The target was a MoaD/ThiS family protein from Euryarchaeota archaeon.

Target sequence: MGMNKLKFTLKLFASFREAFGNSSVEYEMPEGSTAGDLVEEVLTTFPSLERFRGHVVVTINKQSVSPEIKVEEGDEVSILPPVSGG

Starting nanobody, numbered sequentially along the chain: EVQLQASGGGLVQAGGSLRLSCAASRSIDNILSDGWYRQAPGKQRELVASITAPGNPYYPDSVKGRFAISRDNAENTVYLQMNSLKPEDTAVYYCNTRVVSTSDFWGQGTQVTVSS

A model of the two together, with the target as the first chain:
Amino acid sequence: MGMNKLKFTLKLFASFREAFGNSSVEYEMPEGSTAGDLVEEVLTTFPSLERFRGHVVVTINKQSVSPEIKVEEGDEVSILPPVSGG
Amino acid sequence: EVQLQASGGGLVQAGGSLRLSCAASRSIDNILSDGWYRQAPGKQRELVASITAPGNPYYPDSVKGRFAISRDNAENTVYLQMNSLKPEDTAVYYCNTRVVSTSDFWGQGTQVTVSS
């Protein structure tokens, strides 16, 4: 079965920005993908970021989301490492 | 369709060196990282080197200081220089390229055998 793709803006900060080499990219995922799916793909792509597993903050349109929340076409998504000292 | 072709494996004595190559059939846009993995019989596939698009390498402790990954964008080729080889480095080695989508590309394996 063919699969529709979502396109969204992925904003990157700190160690994530350094790994990607960009502060923002246009990213594609299959329709129905979640914030957790995105985190898994990113950590698999950049092993140096594995240390953040379980502690990554994802925002969609400036709101923090839990891993099961779906990403939608045209969303602004951010991935952030944990905030130190807080 | 992009195809990755891994080569450079072979039989080498412990302490020796090999250089693996992973050539892409054409240039790949929007690369995030390139990597080398290995799998020995009865073991899970494990990462041995990765390099980000900006050029930052990563190595697990088991190979750090002995292996070096590099990328030649003009030749669409990623290399793995393996020095001070040990019998436990014996495995099939696979290359992989990941891009800004959930797609990635895998090469066929190349066998590395290190004799004592």

All structures and binding outcomes here were computed, and none was measured.

The first mutant changed the nanobody with S33->T in CDR1 and T102->G, S103->R and D104->S in CDR3, and predicted affinity decreased sharply. In the parent, here the starting design, S33 hydrogen-bonded to the backbone of target T45, and T102 rested against target M29, P30 and E41. Binder S103 and D104 had no lasting contacts. The mutant could not be placed reliably on the target, and no single edit could be blamed.

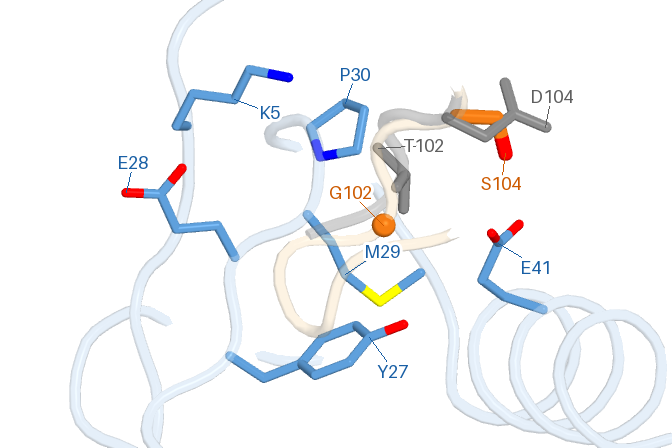
T102->G and D104->S overlaid on the parent's pose near target M29, P30 and E41, with old side chains in gray, new ones in orange and target residues in blue. Here and below, any dashes link polar atoms that lie close in one sampled model; a bond that most other predictions lack is treated as absent in the text.

S50->D, alone in CDR2, was predicted to be severely damaging. The serine had only grazed target P47, yet the aspartate left the model without a credible complex. A likely reason was that a negative charge is costly beside a proline ring and backbone carbonyls, which offer it no partner.

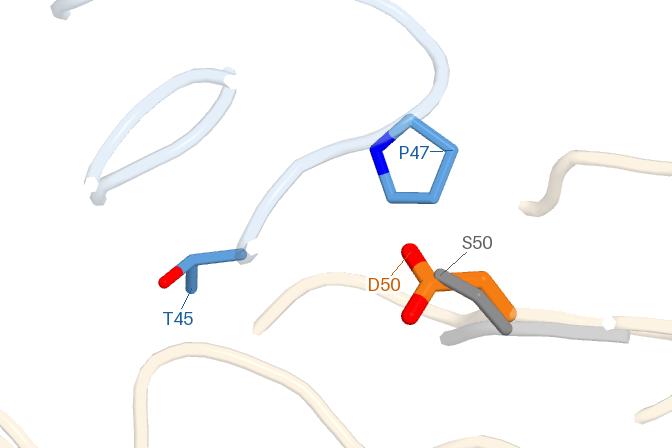
S50->D beside target T45 and P47.

Combining L32->R in CDR1 with R98->G, V99->I and S101->Y in CDR3 was expected to reduce affinity greatly. Binder L32 had nestled against target F20, T45 and F46, while R98 formed a salt bridge with target E41 and leaned on T45. Binder V99 and S101 made little or no contact. No dependable binding mode emerged, perhaps because the mutant both put a charge against an aromatic patch and removed the salt bridge.

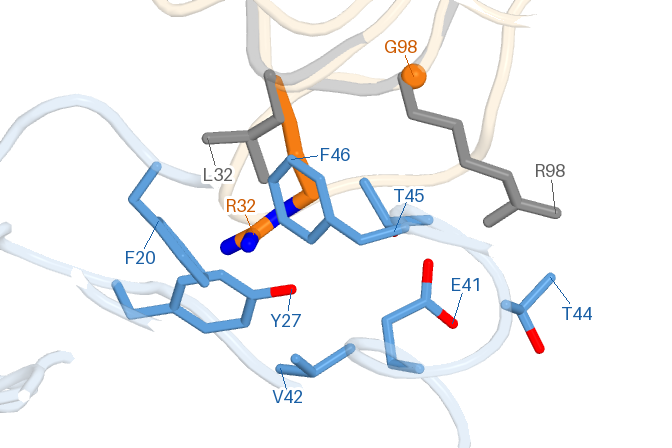
L32->R and R98->G overlaid on the parent's pose, with target F20, E41, T45 and F46.

The next mutant carried S33->N, N56->Y, V100->I and S101->T, which together were expected to hurt badly. Of the replaced residues, only S33 had a firm contact, its bond to the target T45 backbone. Binder N56 in CDR2 skimmed target E18, and V100 and S101 brushed the strand around target Y27 and E28. Every replacement was larger, so crowding was plausible, but the modelled complex was too uncertain to show it.

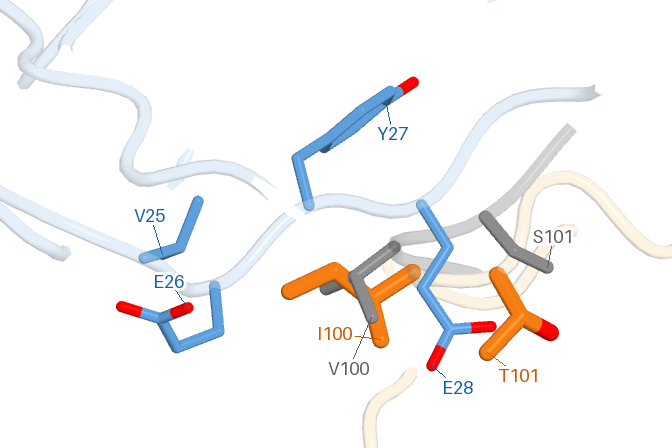
V100->I and S101->T alongside target V25, E26, Y27 and E28.

With S33->Q and S101->E, predicted affinity fell steeply, and again no convincing complex formed. Glutamine may have been too long to reproduce the serine's bond to target T45. The new glutamate replaced a residue lying close to target E28 and E41, where like charges could repel.

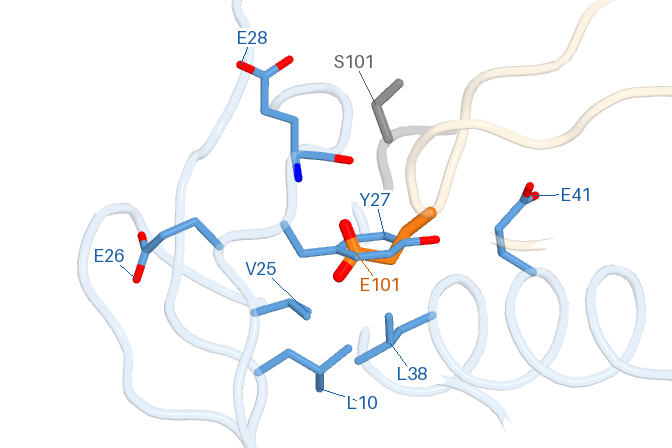
S101->E overlaid on the parent's pose near target Y27, E28 and E41.

A pair of CDR2 edits, N56->Y and Y58->T, was predicted to diminish binding drastically. The ring of binder Y58 had covered target P47 and S48, whereas N56 hardly reached target E18. The mutant found no trustworthy position. Aromatic rings fit well against proline, so losing that cover was a reasonable suspect, although the tyrosine at 56 may also have contributed.

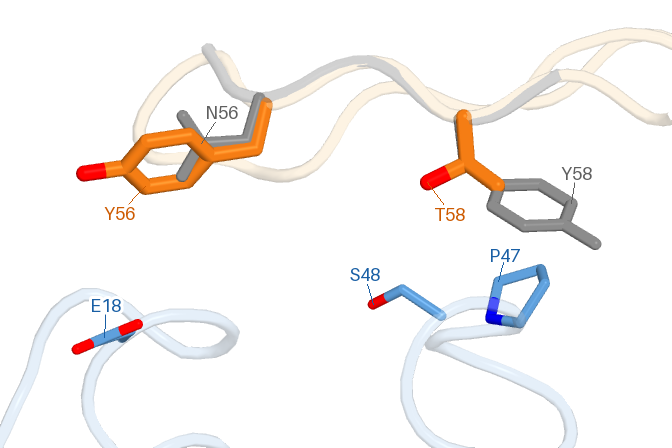
Y58->T and N56->Y overlaid on the parent's pose, with target E18, P47 and S48.

T52->S with Y58->W, also in CDR2, was predicted to boost binding, and this mutant became the parent. Binder S52 kept the threonine's contact with target F46, and W58 lay over target P47 and S48 as the tyrosine had. Elsewhere, binder P54 reached target A19, V100 made a backbone-to-backbone hydrogen bond with target E28, and S103 bonded to target K5. The broader ring and the smaller residue at 52 may have let the nanobody settle closer, though their effects could not be separated.

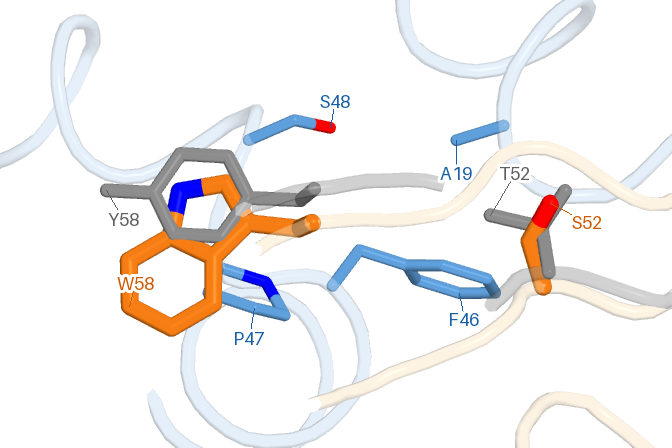
Y58->W and T52->S with target A19, F46, P47 and S48.

Applied to this parent, L32->Y, S52->T, R98->Q and V100->P were predicted to be highly damaging. The nanobody shifted to a different pose. Binder residue 32 left target F20, T45 and F46 for F13, L80, P81 and V83, and residue 98 traded target E41 and T45 for the region from L12 to R17. Binder T52 made no lasting contact, and P100 merely brushed target F13. Proline has no backbone NH to donate, which may have helped undo the pairing with target E28.

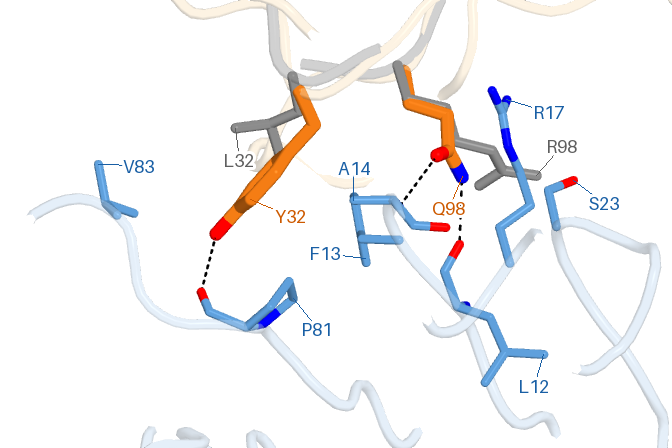
L32->Y and R98->Q near target F13, R17, P81 and V83, with the parent overlaid on the new pose.

V100->T by itself was predicted to be tolerated, with essentially no change, and the parent was retained. Threonine is branched like valine and similar in size, and it preserved both the contact with target Y27 and the backbone bond to E28. Binder L32 gained a contact with target Y27, while S103 lost its bond to target K5.

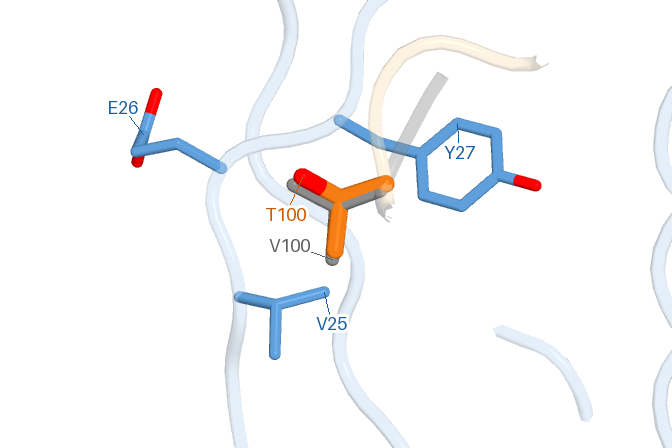
V100->T next to target V25, E26 and Y27.

The single edit S33->D was expected to hurt severely. The serine's bond to the target T45 backbone gave way to a complex that the model could not resolve. If the serine had been donating to the carbonyl there, aspartate could not have replaced it, and its charge would have faced an electron-rich oxygen.

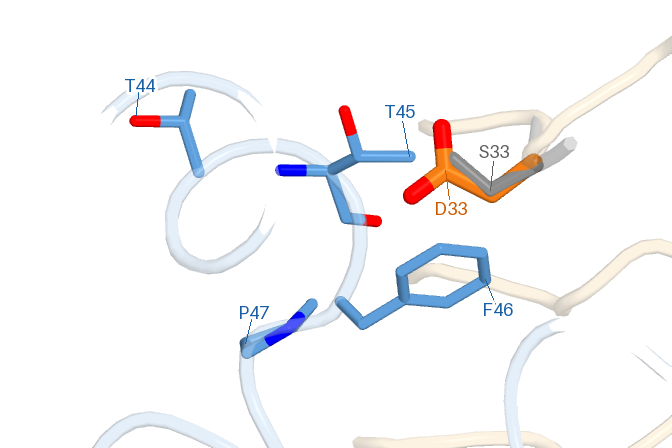
S33->D overlaid on the parent's pose near target T44, T45, F46 and P47.

Predicted affinity increased with T102->S, which was carried into the new parent. The threonine had simply rested against target M29 and E41, but the serine hydrogen-bonded to E41 and to the backbone of target E28. Its binder neighbor S101 gained a backbone hydrogen bond to target K5. Removing a methyl group probably let CDR3 fit the target strand more closely. The gain came even though binder R98 lost its salt bridge with target E41.

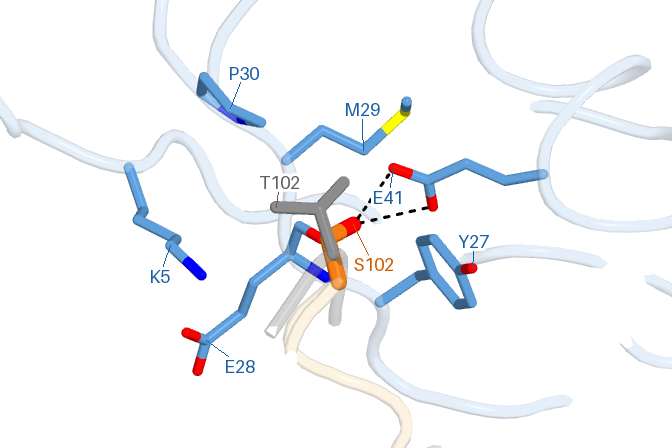
T102->S among target K5, E28, M29 and E41.

L32->V together with V100->Y was expected to reduce affinity substantially, and it yielded no reliable complex. The shorter valine may have failed to fill the leucine's place against target F20, T45 and F46. A bulky tyrosine at 100 could also have disturbed the backbone pairing with target E28.

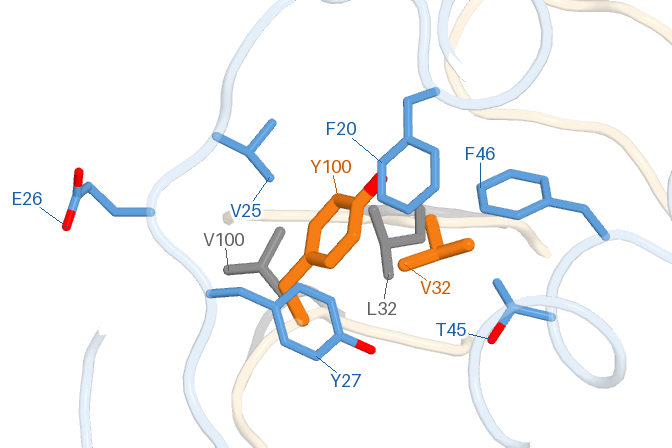
L32->V and V100->Y overlaid on the parent's pose, with target F20, Y27, T45 and F46.

N56->D was expected neither to help nor to hurt, so the parent stayed. Both side chains made only glancing contact with target E18. The position was apparently peripheral enough to accept a negative charge even near a glutamate.

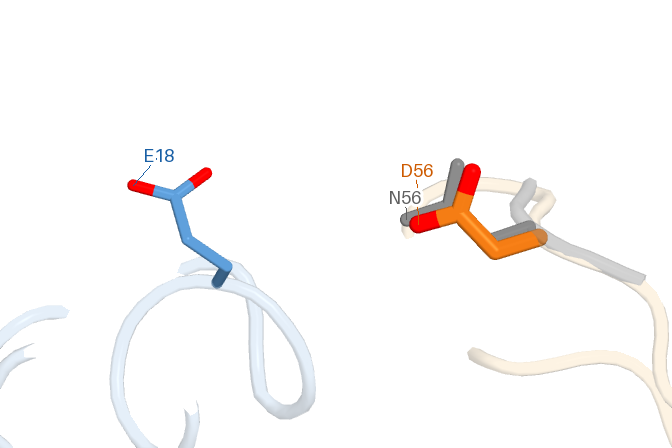
N56->D near target E18.

For L32->I with S103->F, predicted affinity decreased by a wide margin. Isoleucine still touched target F20, T45 and F46, but phenylalanine gave up the serine's hydrogen bond to target K5 and found no steady partner. Binder V100 gained contact with target Y27, while S33 lost its bond to target T45 and S50 lost its contact with P47. Either the altered branching at 32 or the missing polar group at 103 could have unsettled the fit.

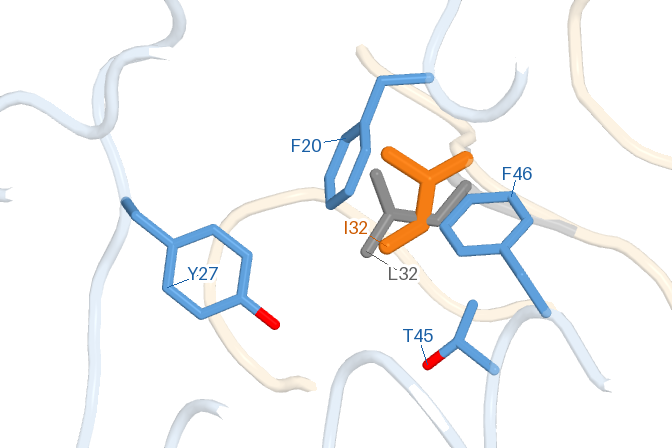
L32->I against target F20, Y27, T45 and F46.

A mutant combining S33->A, S50->N, N56->D and V100->T was predicted to be advantageous, and all four edits passed into the parent. Alanine at 33 gave up the bond to the target T45 backbone, but N50 now bonded to that backbone while staying against target P47. Binder D56 remained peripheral, T100 kept the pairing with target E28 and touched Y27, and S102 gained contact with target M29.

The edits at 56 and 100 had each been neutral in earlier parents, which suggested, without proving, that the transfer of the hydrogen bond from 33 to 50 mattered most. Asparagine has an uncharged amide that can donate such a bond, unlike the aspartate tried at 50, and alanine may have made room for it.

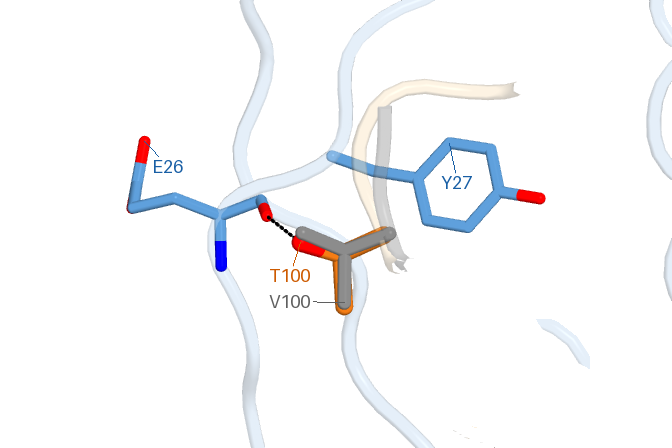
V100->T beside target E26 and Y27.

S52->N, R98->L, S101->Q and S103->E were together predicted to diminish binding heavily. In the parent, S52 touched target F46, R98 lay along target T44 and T45, and S101 and S103 both bonded to target K5, with S101 also against E28. The mutant had no well-defined place on the target. Enlarging these closely fitted serines may have crowded the interface, but the loss of the arginine could also have mattered.

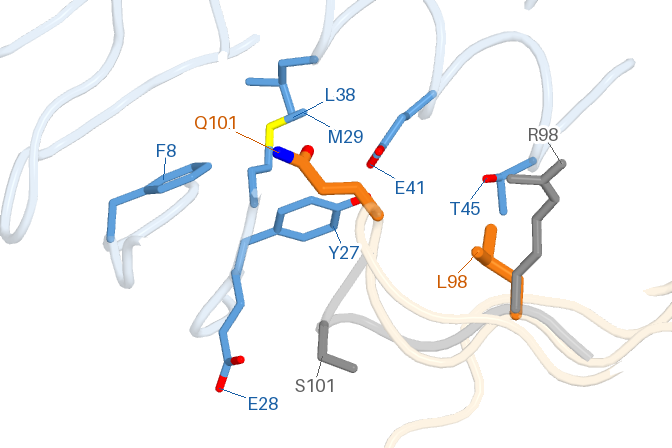
S101->Q and R98->L overlaid on the parent's pose, with target Y27, E28, E41 and T45.

On its own, R98->Q was expected to hurt, and it was not kept. Glutamine stayed against target T45 and added a hydrogen bond to it, but lost the arginine's contact with T44. Arginine's longer reach, or its positive charge near an acidic surface, was probably worth more than the new bond, even without a salt bridge.

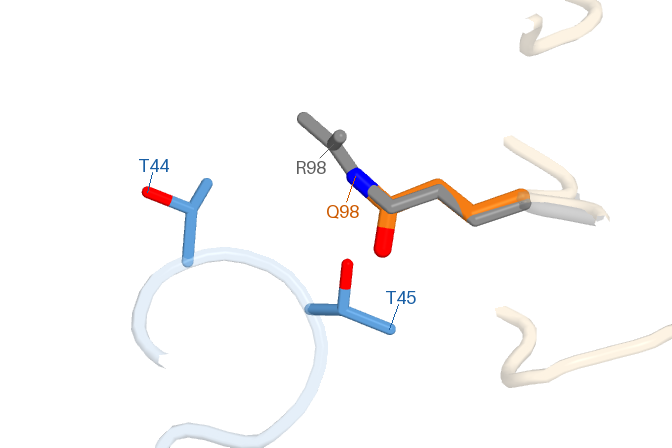
R98->Q beside target T44 and T45.

The best design overall carried S33->A, S50->N, T52->S, N56->D, Y58->W, V100->T and T102->S. Its modelled interface was confident, and it was predicted to bind far better than the starting nanobody.

Final sequence: EVQLQASGGGLVQAGGSLRLSCAASRSIDNILADGWYRQAPGKQRELVANISAPGDPWYPDSVKGRFAISRDNAENTVYLQMNSLKPEDTAVYYCNTRVTSSSDFWGQGTQVTVSS

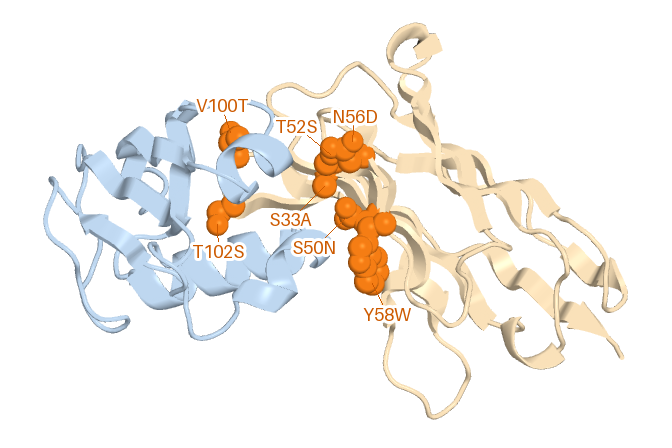
The final complex, with the target in pale blue, the binder in pale orange and side chains that differ from the start as orange spheres.

The predictions favored a binder that covered the target's hydrophobic patch with well-fitted side chains. Binder L32 lay against target F20, Y27, T45 and F46, supported by a small S52 at target F46 and by P54 at target A19, F20 and G21. Target P47 was covered by framework L47 and by the large aromatic W58, which also reached target S48. The target T45 backbone suited an uncharged hydrogen-bonding partner, first binder S33 and later N50 with alanine at 33.

In CDR3, the predictions favored arginine at 98 against target T44 and T45, followed by compact residues along the target strand. Valine or threonine served at 100, pairing by backbone with target E28. Serines at 101 and 103 bonded to target K5, and serine at 102 engaged target E28, M29 and E41.

The clearest things to avoid, each tested alone, were aspartate at binder 33 or 50 and glutamine at 98, whereas aspartate was tolerated at the peripheral position 56. Replacing L32, removing the aromatic ring at 58, enlarging residue 33 or putting bulky side chains at 100, 101 or 103 also accompanied large predicted losses. Apart from aspartate at 33, those edits always came with others, so they stood as cautions rather than established causes.